Target, a YafQ family toxin from a bacterial type II toxin-antitoxin system: MFEVKYTTRFKKDYKLLKKRGCDMNKLLDVIDVLREGRELPPQYKDHPLRGDYEGHRDCHIEPDWILIYYKNENTLVLSLTRTGTHSDVF

Starting nanobody, numbered sequentially along the chain: QVQLVESGGGLVQAGGSLRLSCAASGYTSLIDVMGWFRQAPGKEREGVAAMLIFLDDTLYADSVKGRFTISRDKGKNTVYLQMDSLKPEDTATYYCAASFSPNRFRKWDHWGQGTQVTVSS

Co-folded model of the target and the binder:
Amino acid sequence: MFEVKYTTRFKKDYKLLKKRGCDMNKLLDVIDVLREGRELPPQYKDHPLRGDYEGHRDCHIEPDWILIYYKNENTLVLSLTRTGTHSDVF
Amino acid sequence: QVQLVESGGGLVQAGGSLRLSCAASGYTSLIDVMGWFRQAPGKEREGVAAMLIFLDDTLYADSVKGRFTISRDKGKNTVYLQMDSLKPEDTATYYCAASFSPNRFRKWDHWGQGTQVTVSS
Repeated sequence: MFEVKYTTRFKKDYKLLKKRGCDMNKLLDVIDVLREGRELPPQYKDHPLRGDYEGHRDCHIEPDWILIYYKNENTLVLSLTRTGTHSDVF
Repeated sequence: QVQLVESGGGLVQAGGSLRLSCAASGYTSLIDVMGWFRQAPGKEREGVAAMLIFLDDTLYADSVKGRFTISRDKGKNTVYLQMDSLKPEDTATYYCAASFSPNRFRKWDHWGQGTQVTVSS
């Protein structure tokens, strides 16, 4: 089980998406899978990132709703970096 | 491993106020949600309010919206339930609860012993 860290920017992203009326339970479900160290089902299109987010991963809560995160397998820390549409995050 | 201790219950007249406290101790660093439940004699336990500790998101039962407020200290070890405009129907044993899962806050694995709130007419 990973210790979850919510970055300051992620907390702002969370509030914004809640104000937009997004179903936040979908995001919390994905966080639970990741926190438990389970593999995300294929529909989430989980994949590594390059460039500015080198070392991070991207998964799709919905087609235009992404979660950017980082897992440290040695320390068992799950860092939640950003969430939102592609234009919100990139 | 996690211990929850409620305080602040008592007897109050209708229209009055009480503030409940719940202090968490033990392995608290992974507590992601804390909340309050209540149970009146002959009734099922019901959720009253909950707070996602790190995301600062709150949830309330419809019967208490606008009257009750959940809050916490800057540290995550203590949550409060401010109960205003109390009604006789609010009479119950109030329980603090905690979970390590933000999405699983309805599956509450850690419970306090409860504190009695009695609202007289």

The site combines a target strand running from Glu3 to Tyr6, the chain's first residues, and helical surfaces from Phe10 to Lys18 and Asn25 to Arg35. Initially, the binder's CDR1 loop meets the strand, CDR2 reaches target Tyr6, Phe10, Tyr14, Lys18 and Leu28, and CDR3 lies along target Leu28, Asp29 and Asp32. All structures and binding outcomes here are computed, not measured.

Each step mutates the reference, the best binder so far. Mutations always belong to the binder.

Is complex formation favoured or disfavoured by Phe54→Gln in CDR2?

Prediction: Favoured, and this becomes the reference. Phenylalanine rests against target Tyr6. Glutamine keeps that contact and adds a hydrogen bond to the backbone of target Val4. The exposed strand may suit a slimmer side chain better than an aromatic ring.

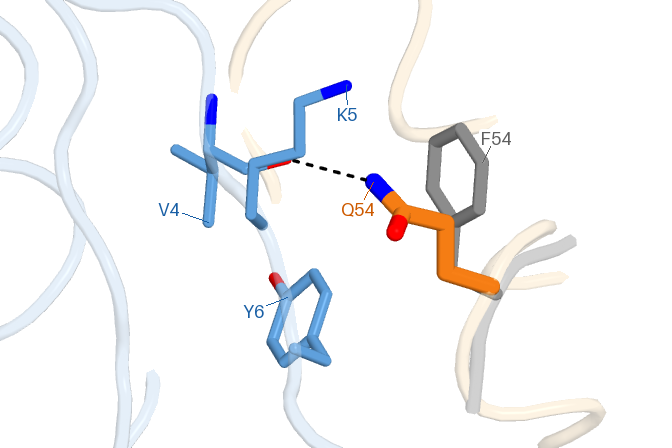
Phe54→Gln beside target Val4, Lys5 and Tyr6, with the old side chain gray, the new one orange and target residues blue. Each close-up shows one of several predicted models, with close polar atoms joined by dashes; the text follows the consensus of the predictions, so the two can differ.

What effect does Ser101→Thr in CDR3 have on binding?

Prediction: Strongly unfavourable. Serine hydrogen-bonds to target Asp32, whereas threonine engages target Arg35. The pose shifts, and the binder loses contacts with target Met1, Glu3 and Val4. The extra methyl group may be hard to accommodate in the original arrangement.

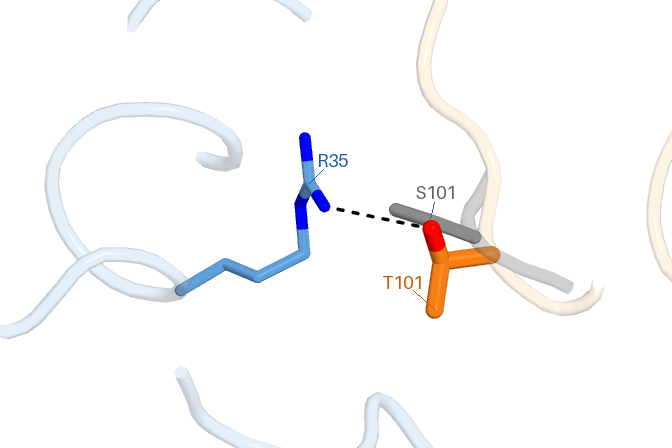
Ser101→Thr near target Arg35, with the old binder laid onto the new pose.

Does Gln54→Gly strengthen or weaken binding?

Prediction: It weakens it. Glycine gives up both the hydrogen bond to target Val4 and the packing on target Tyr6, which it only grazes. Having no side chain probably leaves that ring poorly covered, and may loosen the loop.

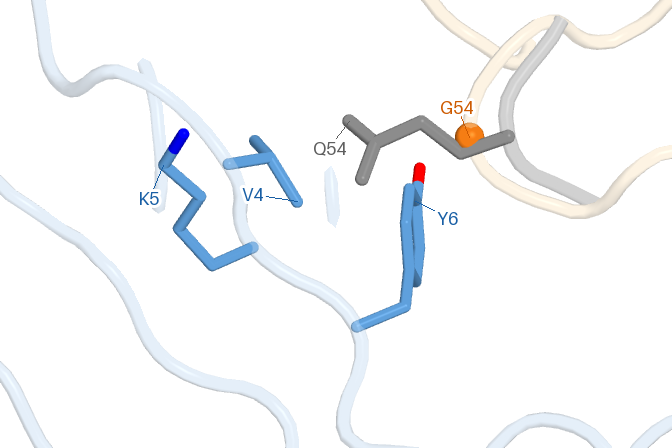
Gln54→Gly beside target Val4, Lys5 and Tyr6.

Is complex formation helped or hindered by Pro102→Lys in CDR3?

Prediction: Hindered. Proline sits against target Leu28. Lysine instead lies against target Asp32 and hydrogen-bonds to it through the backbone, but forms no salt bridge. A long, charged side chain seems a poor match for the spot beside the leucine.

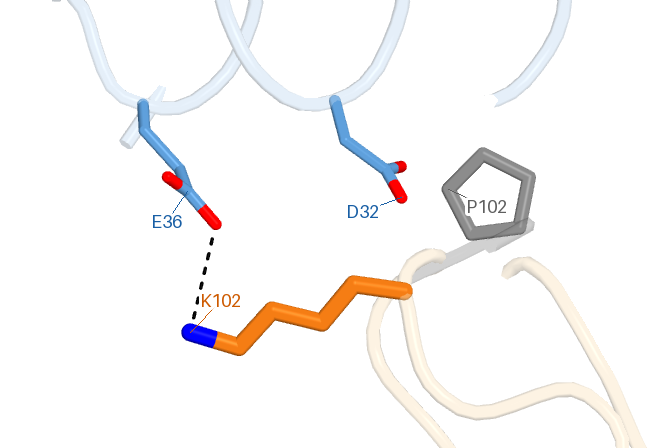
Pro102→Lys near target Asp32 and Glu36, with the old binder laid onto the new pose.

How does Pro102→Ala affect binding?

Prediction: Binding improves, and the reference now carries Gln54 and Ala102. Alanine keeps the contact with target Leu28, while its backbone NH, which proline lacks, can bond to target Asp32. Binder Asn103 also gains a backbone bond to that aspartate as binder Ser101 loses its bond there, and binder Asp32 pairs with target Arg35. Since lysine also made a backbone bond, alanine's advantage probably depends on being small and nonpolar as well.

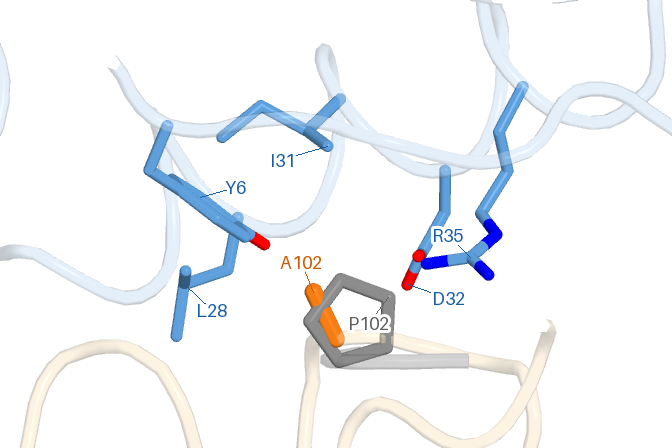
Pro102→Ala with target Leu28, Ile31, Asp32 and Arg35.

Does Asn103→Lys in CDR3 make binding stronger or weaker?

Prediction: Weaker. Asparagine hydrogen-bonds to target Asp29 and, through its backbone, to target Asp32. Lysine trades these bonds for a salt bridge with Asp29 and packing on target Asn25, which binder Phe105 stops touching. Complementary charge apparently cannot replace the fit of the shorter amide.

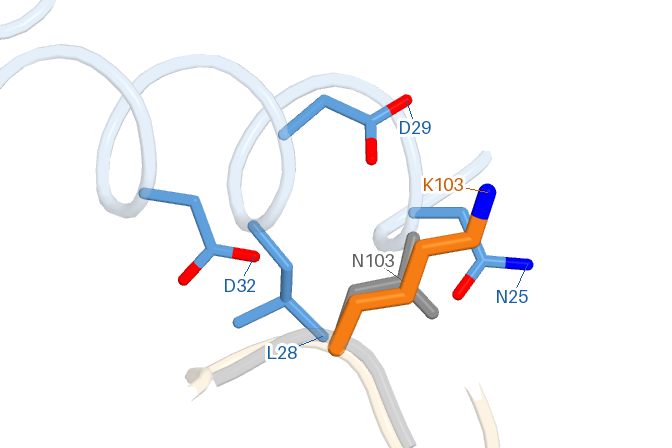
Asn103→Lys with target Asn25, Leu28, Asp29 and Asp32.

Is complex formation favoured or disfavoured by Asp32→Thr in CDR1 together with Asn103→Tyr?

Prediction: Disfavoured. Binder Asp32 hydrogen-bonds to target Tyr6 and forms a salt bridge with target Arg35, but threonine hardly reaches either. Tyr103 leans on target Asn25 and keeps the backbone bond, yet loses the hydrogen bond to target Asp29. Either mutation could be responsible.

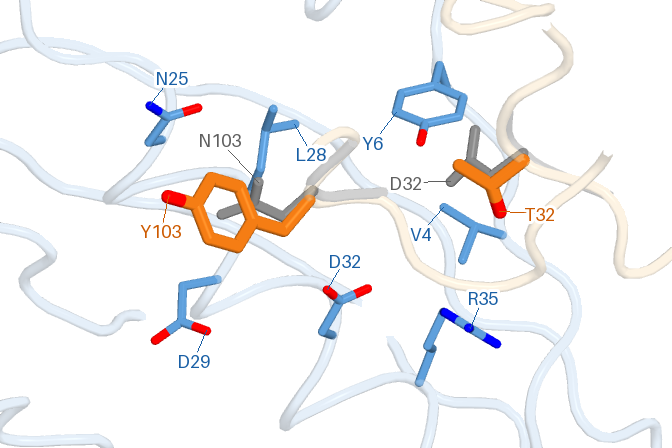
Asp32→Thr and Asn103→Tyr with target Tyr6, Asn25, Asp29, Asp32 and Arg35.

What is the effect on binding of Asp32→Glu with Thr58→Ser in CDR2?

Prediction: Neutral, so neither is kept. The longer glutamate retains the hydrogen bond to target Tyr6 and touches target Val4, but drops the salt bridge to target Arg35, suggesting that this pairing is dispensable. Position 58 only brushes target Lys18 with either side chain.

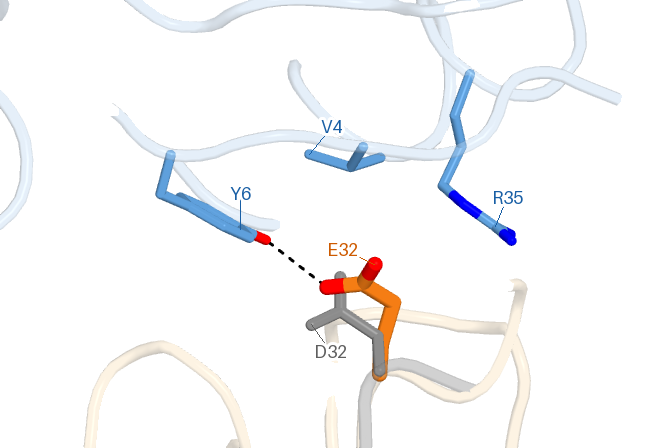
Asp32→Glu near target Val4, Tyr6 and Arg35.

Do Asn103→Ile and Arg106→Gly, both in CDR3, strengthen or weaken binding?

Prediction: They weaken it greatly. Target Asp29 loses both a hydrogen bond from Asn103 and a salt bridge from Arg106, and neither replacement makes a lasting contact. The pose shifts, and binder Leu30 loses its hold on the target. Stripping the acidic patch of these partners is a plausible cause, though the two effects cannot be separated.

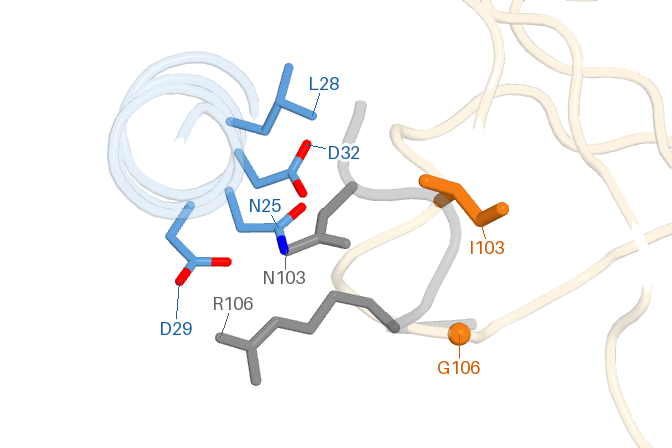
Asn103→Ile and Arg106→Gly with target Asn25, Leu28, Asp29 and Asp32.

Is complex formation helped or hindered by Asp32→Asn with Leu52→Ile in CDR2?

Prediction: Helped, and both join the reference. Binder Asn32 packs against target Val4, giving up the aspartate's bonds to target Tyr6 and Arg35. Isoleucine touches target Leu28, as leucine did. In CDR3, Ala102 gains target Ile31, Asn103 gains Leu28 while losing its backbone bond, and Ser101 regains its bond to target Asp32. Better nonpolar packing may explain the gain, but neither mutation can be credited alone.

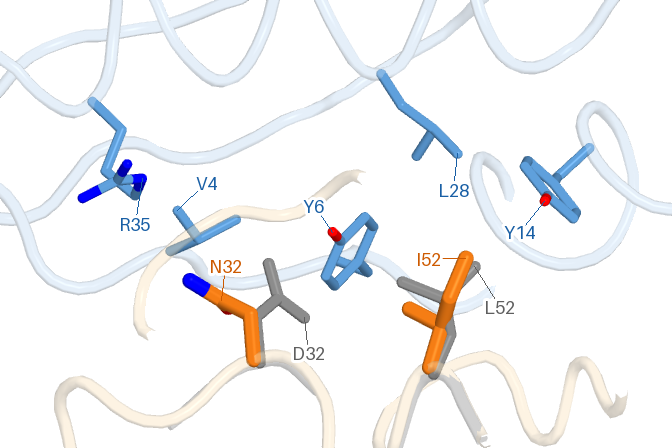
Asp32→Asn and Leu52→Ile with target Val4, Tyr6, Leu28 and Arg35.

How does Phe100→Tyr in CDR3 affect binding?

Prediction: Binding is essentially unaltered, and the reference stays. Both residues bond to target Arg35 through the backbone, so the added hydroxyl has no evident role. Binder Ala102 loses its contact with target Leu28 at no apparent cost.

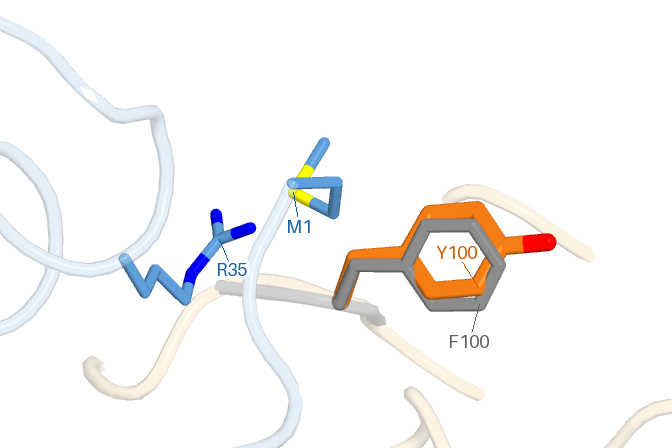
Phe100→Tyr near target Met1 and Arg35.

Does Ile53→Val in CDR2 make binding stronger or weaker?

Prediction: Neither, so isoleucine remains. Position 53 has no persistent contact with the target in either form. A hydrogen bond appears between binder Asn32 and target Tyr6, without a clear benefit.

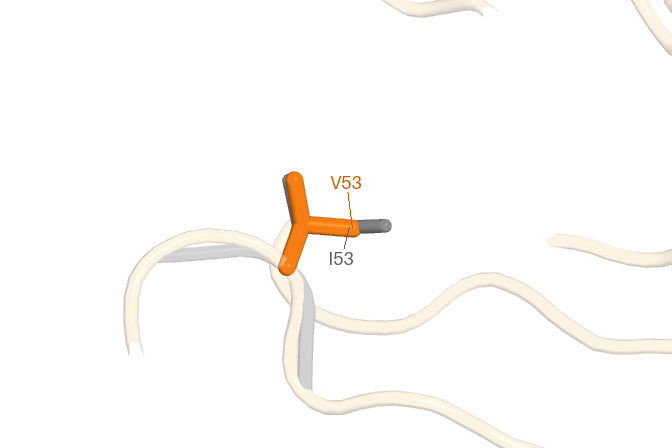
Ile53→Val, with no target residue close enough to be drawn.

Is complex formation favoured or disfavoured by Asp57→Tyr in CDR2 with Phe100→Arg?

Prediction: Strongly disfavoured. Asp57 hydrogen-bonds to target Tyr14 and forms a salt bridge with target Lys18. Tyrosine still bonds to Lys18, but loses the charge pairing and all contact with Tyr14. Arg100 keeps the backbone bond to target Arg35 while bringing another positive charge near it. Losing the aspartate is a likely cause, though the arginine may contribute.

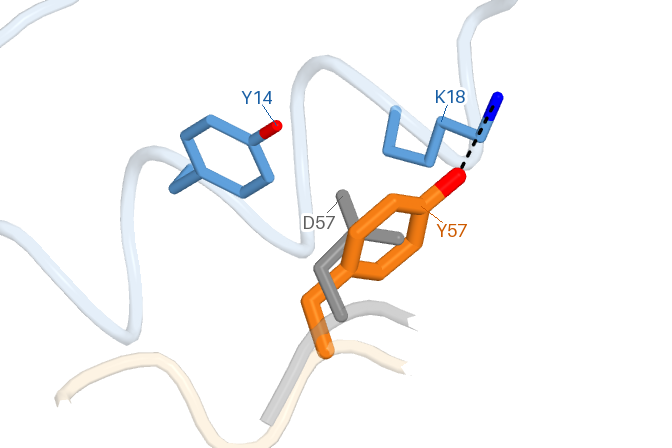
Asp57→Tyr beside target Tyr14 and Lys18.

What effect does Leu30→His in CDR1 have on binding?

Prediction: Little or none, and leucine stays. Both side chains lie against target Met1 and Glu3, so this edge of the site seems to accept either a nonpolar chain or a polar ring.

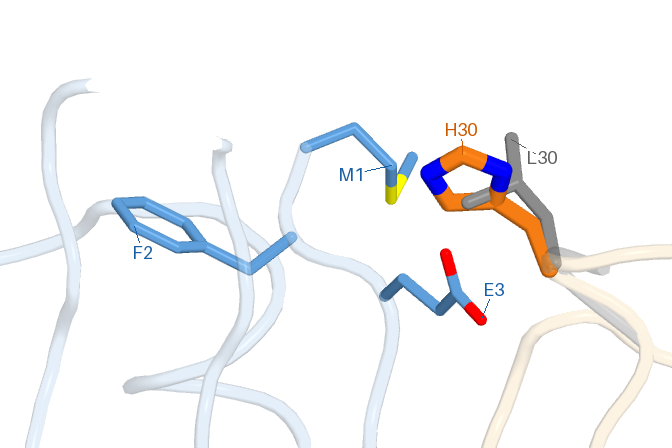
Leu30→His with target Met1, Phe2 and Glu3.

Does Thr58→Asn strengthen or weaken binding?

Prediction: Binding stays about the same, as does the reference. Threonine only skims target Lys18, and asparagine makes no regular contact, so there is probably little to lose.

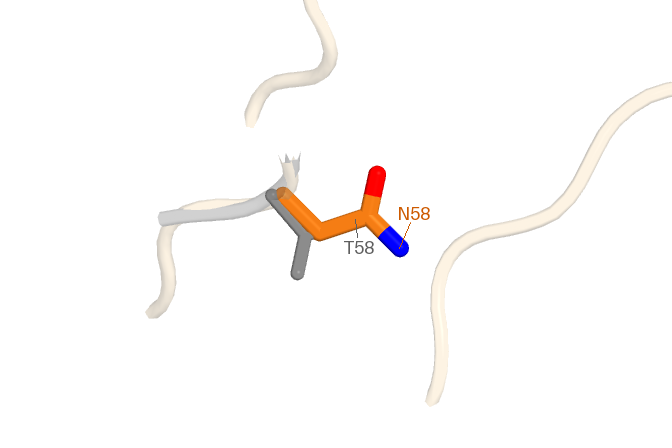
Thr58→Asn, with no target residue near enough to be shown.

Is complex formation helped or hindered by Asp56→Glu in CDR2 with Phe100→Tyr and Trp108→Tyr in CDR3?

Prediction: Helped, and all three enter the reference. The contacts do not explain why. Positions 56 and 108 have no consistent contact with the target before or after, and position 100 keeps its backbone bond to target Arg35. Tyr100 alone was neutral, which points to the other mutations or the combination, perhaps acting through loop shape.

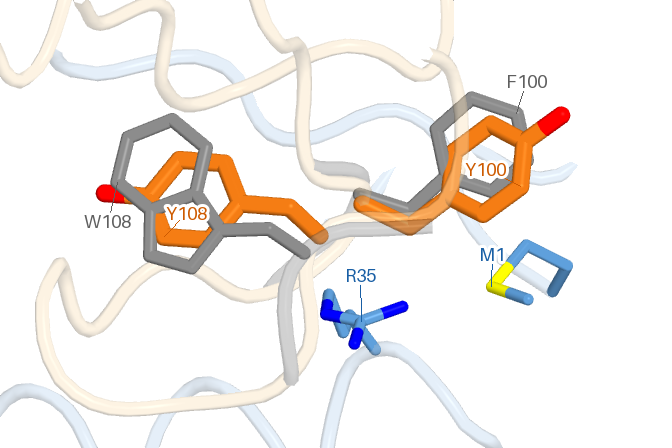
Phe100→Tyr and Trp108→Tyr, with target Met1 and Arg35.

How is binding affected by Ser29→Thr in CDR1, Leu55→Phe in CDR2 and Ser101→Lys together?

Prediction: It suffers, and none is kept. Thr29 makes fuller contact with target Glu3 than serine does. Leu55 nestles among target Tyr6, Phe10, Lys11 and Tyr14, whereas phenylalanine misses Phe10. Lys101 loses serine's hydrogen bond to target Asp32 and reaches target Glu36 for a salt bridge, but comes close to the like charge of target Arg35. Poorer packing and repulsion could both contribute.

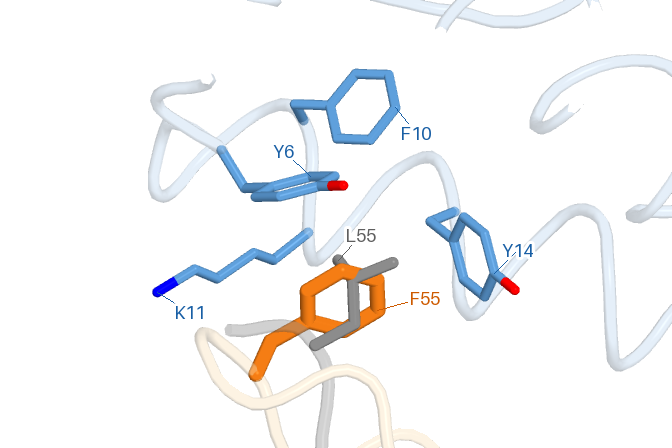
Leu55→Phe among target Tyr6, Phe10, Lys11 and Tyr14.

Does Gln54→Ala make binding stronger or weaker?

Prediction: Neither, and glutamine is retained. Alanine loses the hydrogen bonds to the target strand's backbone but still packs against target Tyr6. Given the earlier setback with glycine, a modest side chain touching that ring seems to matter more than those bonds.

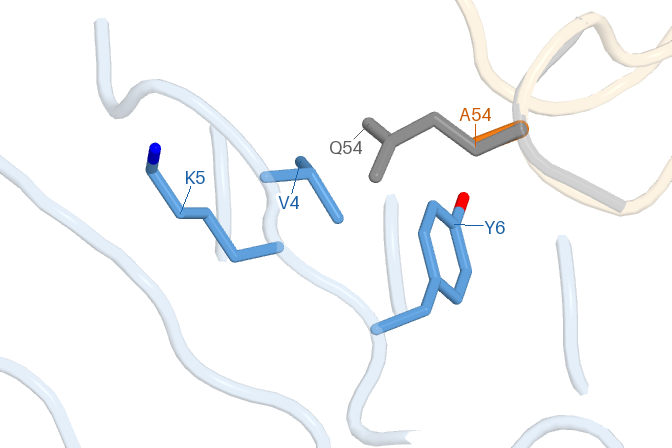
Gln54→Ala beside target Val4, Lys5 and Tyr6.

The best design overall carries Asp32→Asn, Leu52→Ile, Phe54→Gln, Asp56→Glu, Phe100→Tyr, Pro102→Ala and Trp108→Tyr. It is predicted to bind far better than the starting nanobody, with a confidently modelled interface.

Its sequence is: QVQLVESGGGLVQAGGSLRLSCAASGYTSLINVMGWFRQAPGKEREGVAAMIIQLEDTLYADSVKGRFTISRDKGKNTVYLQMDSLKPEDTATYYCAASYSANRFRKYDHWGQGTQVTVSS

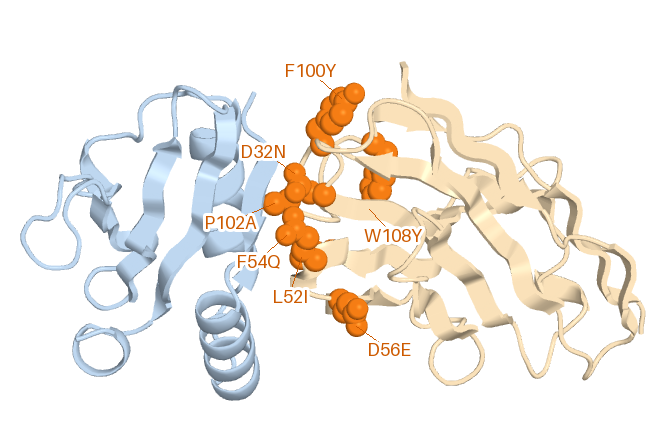
The final complex, with the target pale blue, the binder pale orange and side chains that differ from the start as orange spheres.

What does this target want from a binder?

The predictions favour compact side chains against its nonpolar patches: Gln or Ala at binder position 54 on target Tyr6, Leu55 among the target's aromatic rings, and Ile52 and Ala102 on target Leu28. They also favour keeping the polar partners: binder Asp57 for target Tyr14 and Lys18, binder Ser101 and the Ala102 backbone for target Asp32, and binder Asn103 and Arg106 for target Asp29. Binder position 32 needs no negative charge, and positions 30, 53 and 58 tolerate the substitutions tried. The evidence for positions 32, 52, 55, 57 and 106 comes only from combined mutations.

The predictions argue against glycine or phenylalanine at binder position 54, threonine at 101, proline at 102, and lysine at 102 or 103. Even beside the target's acidic residues, a short side chain that fits appears preferable to an added positive charge.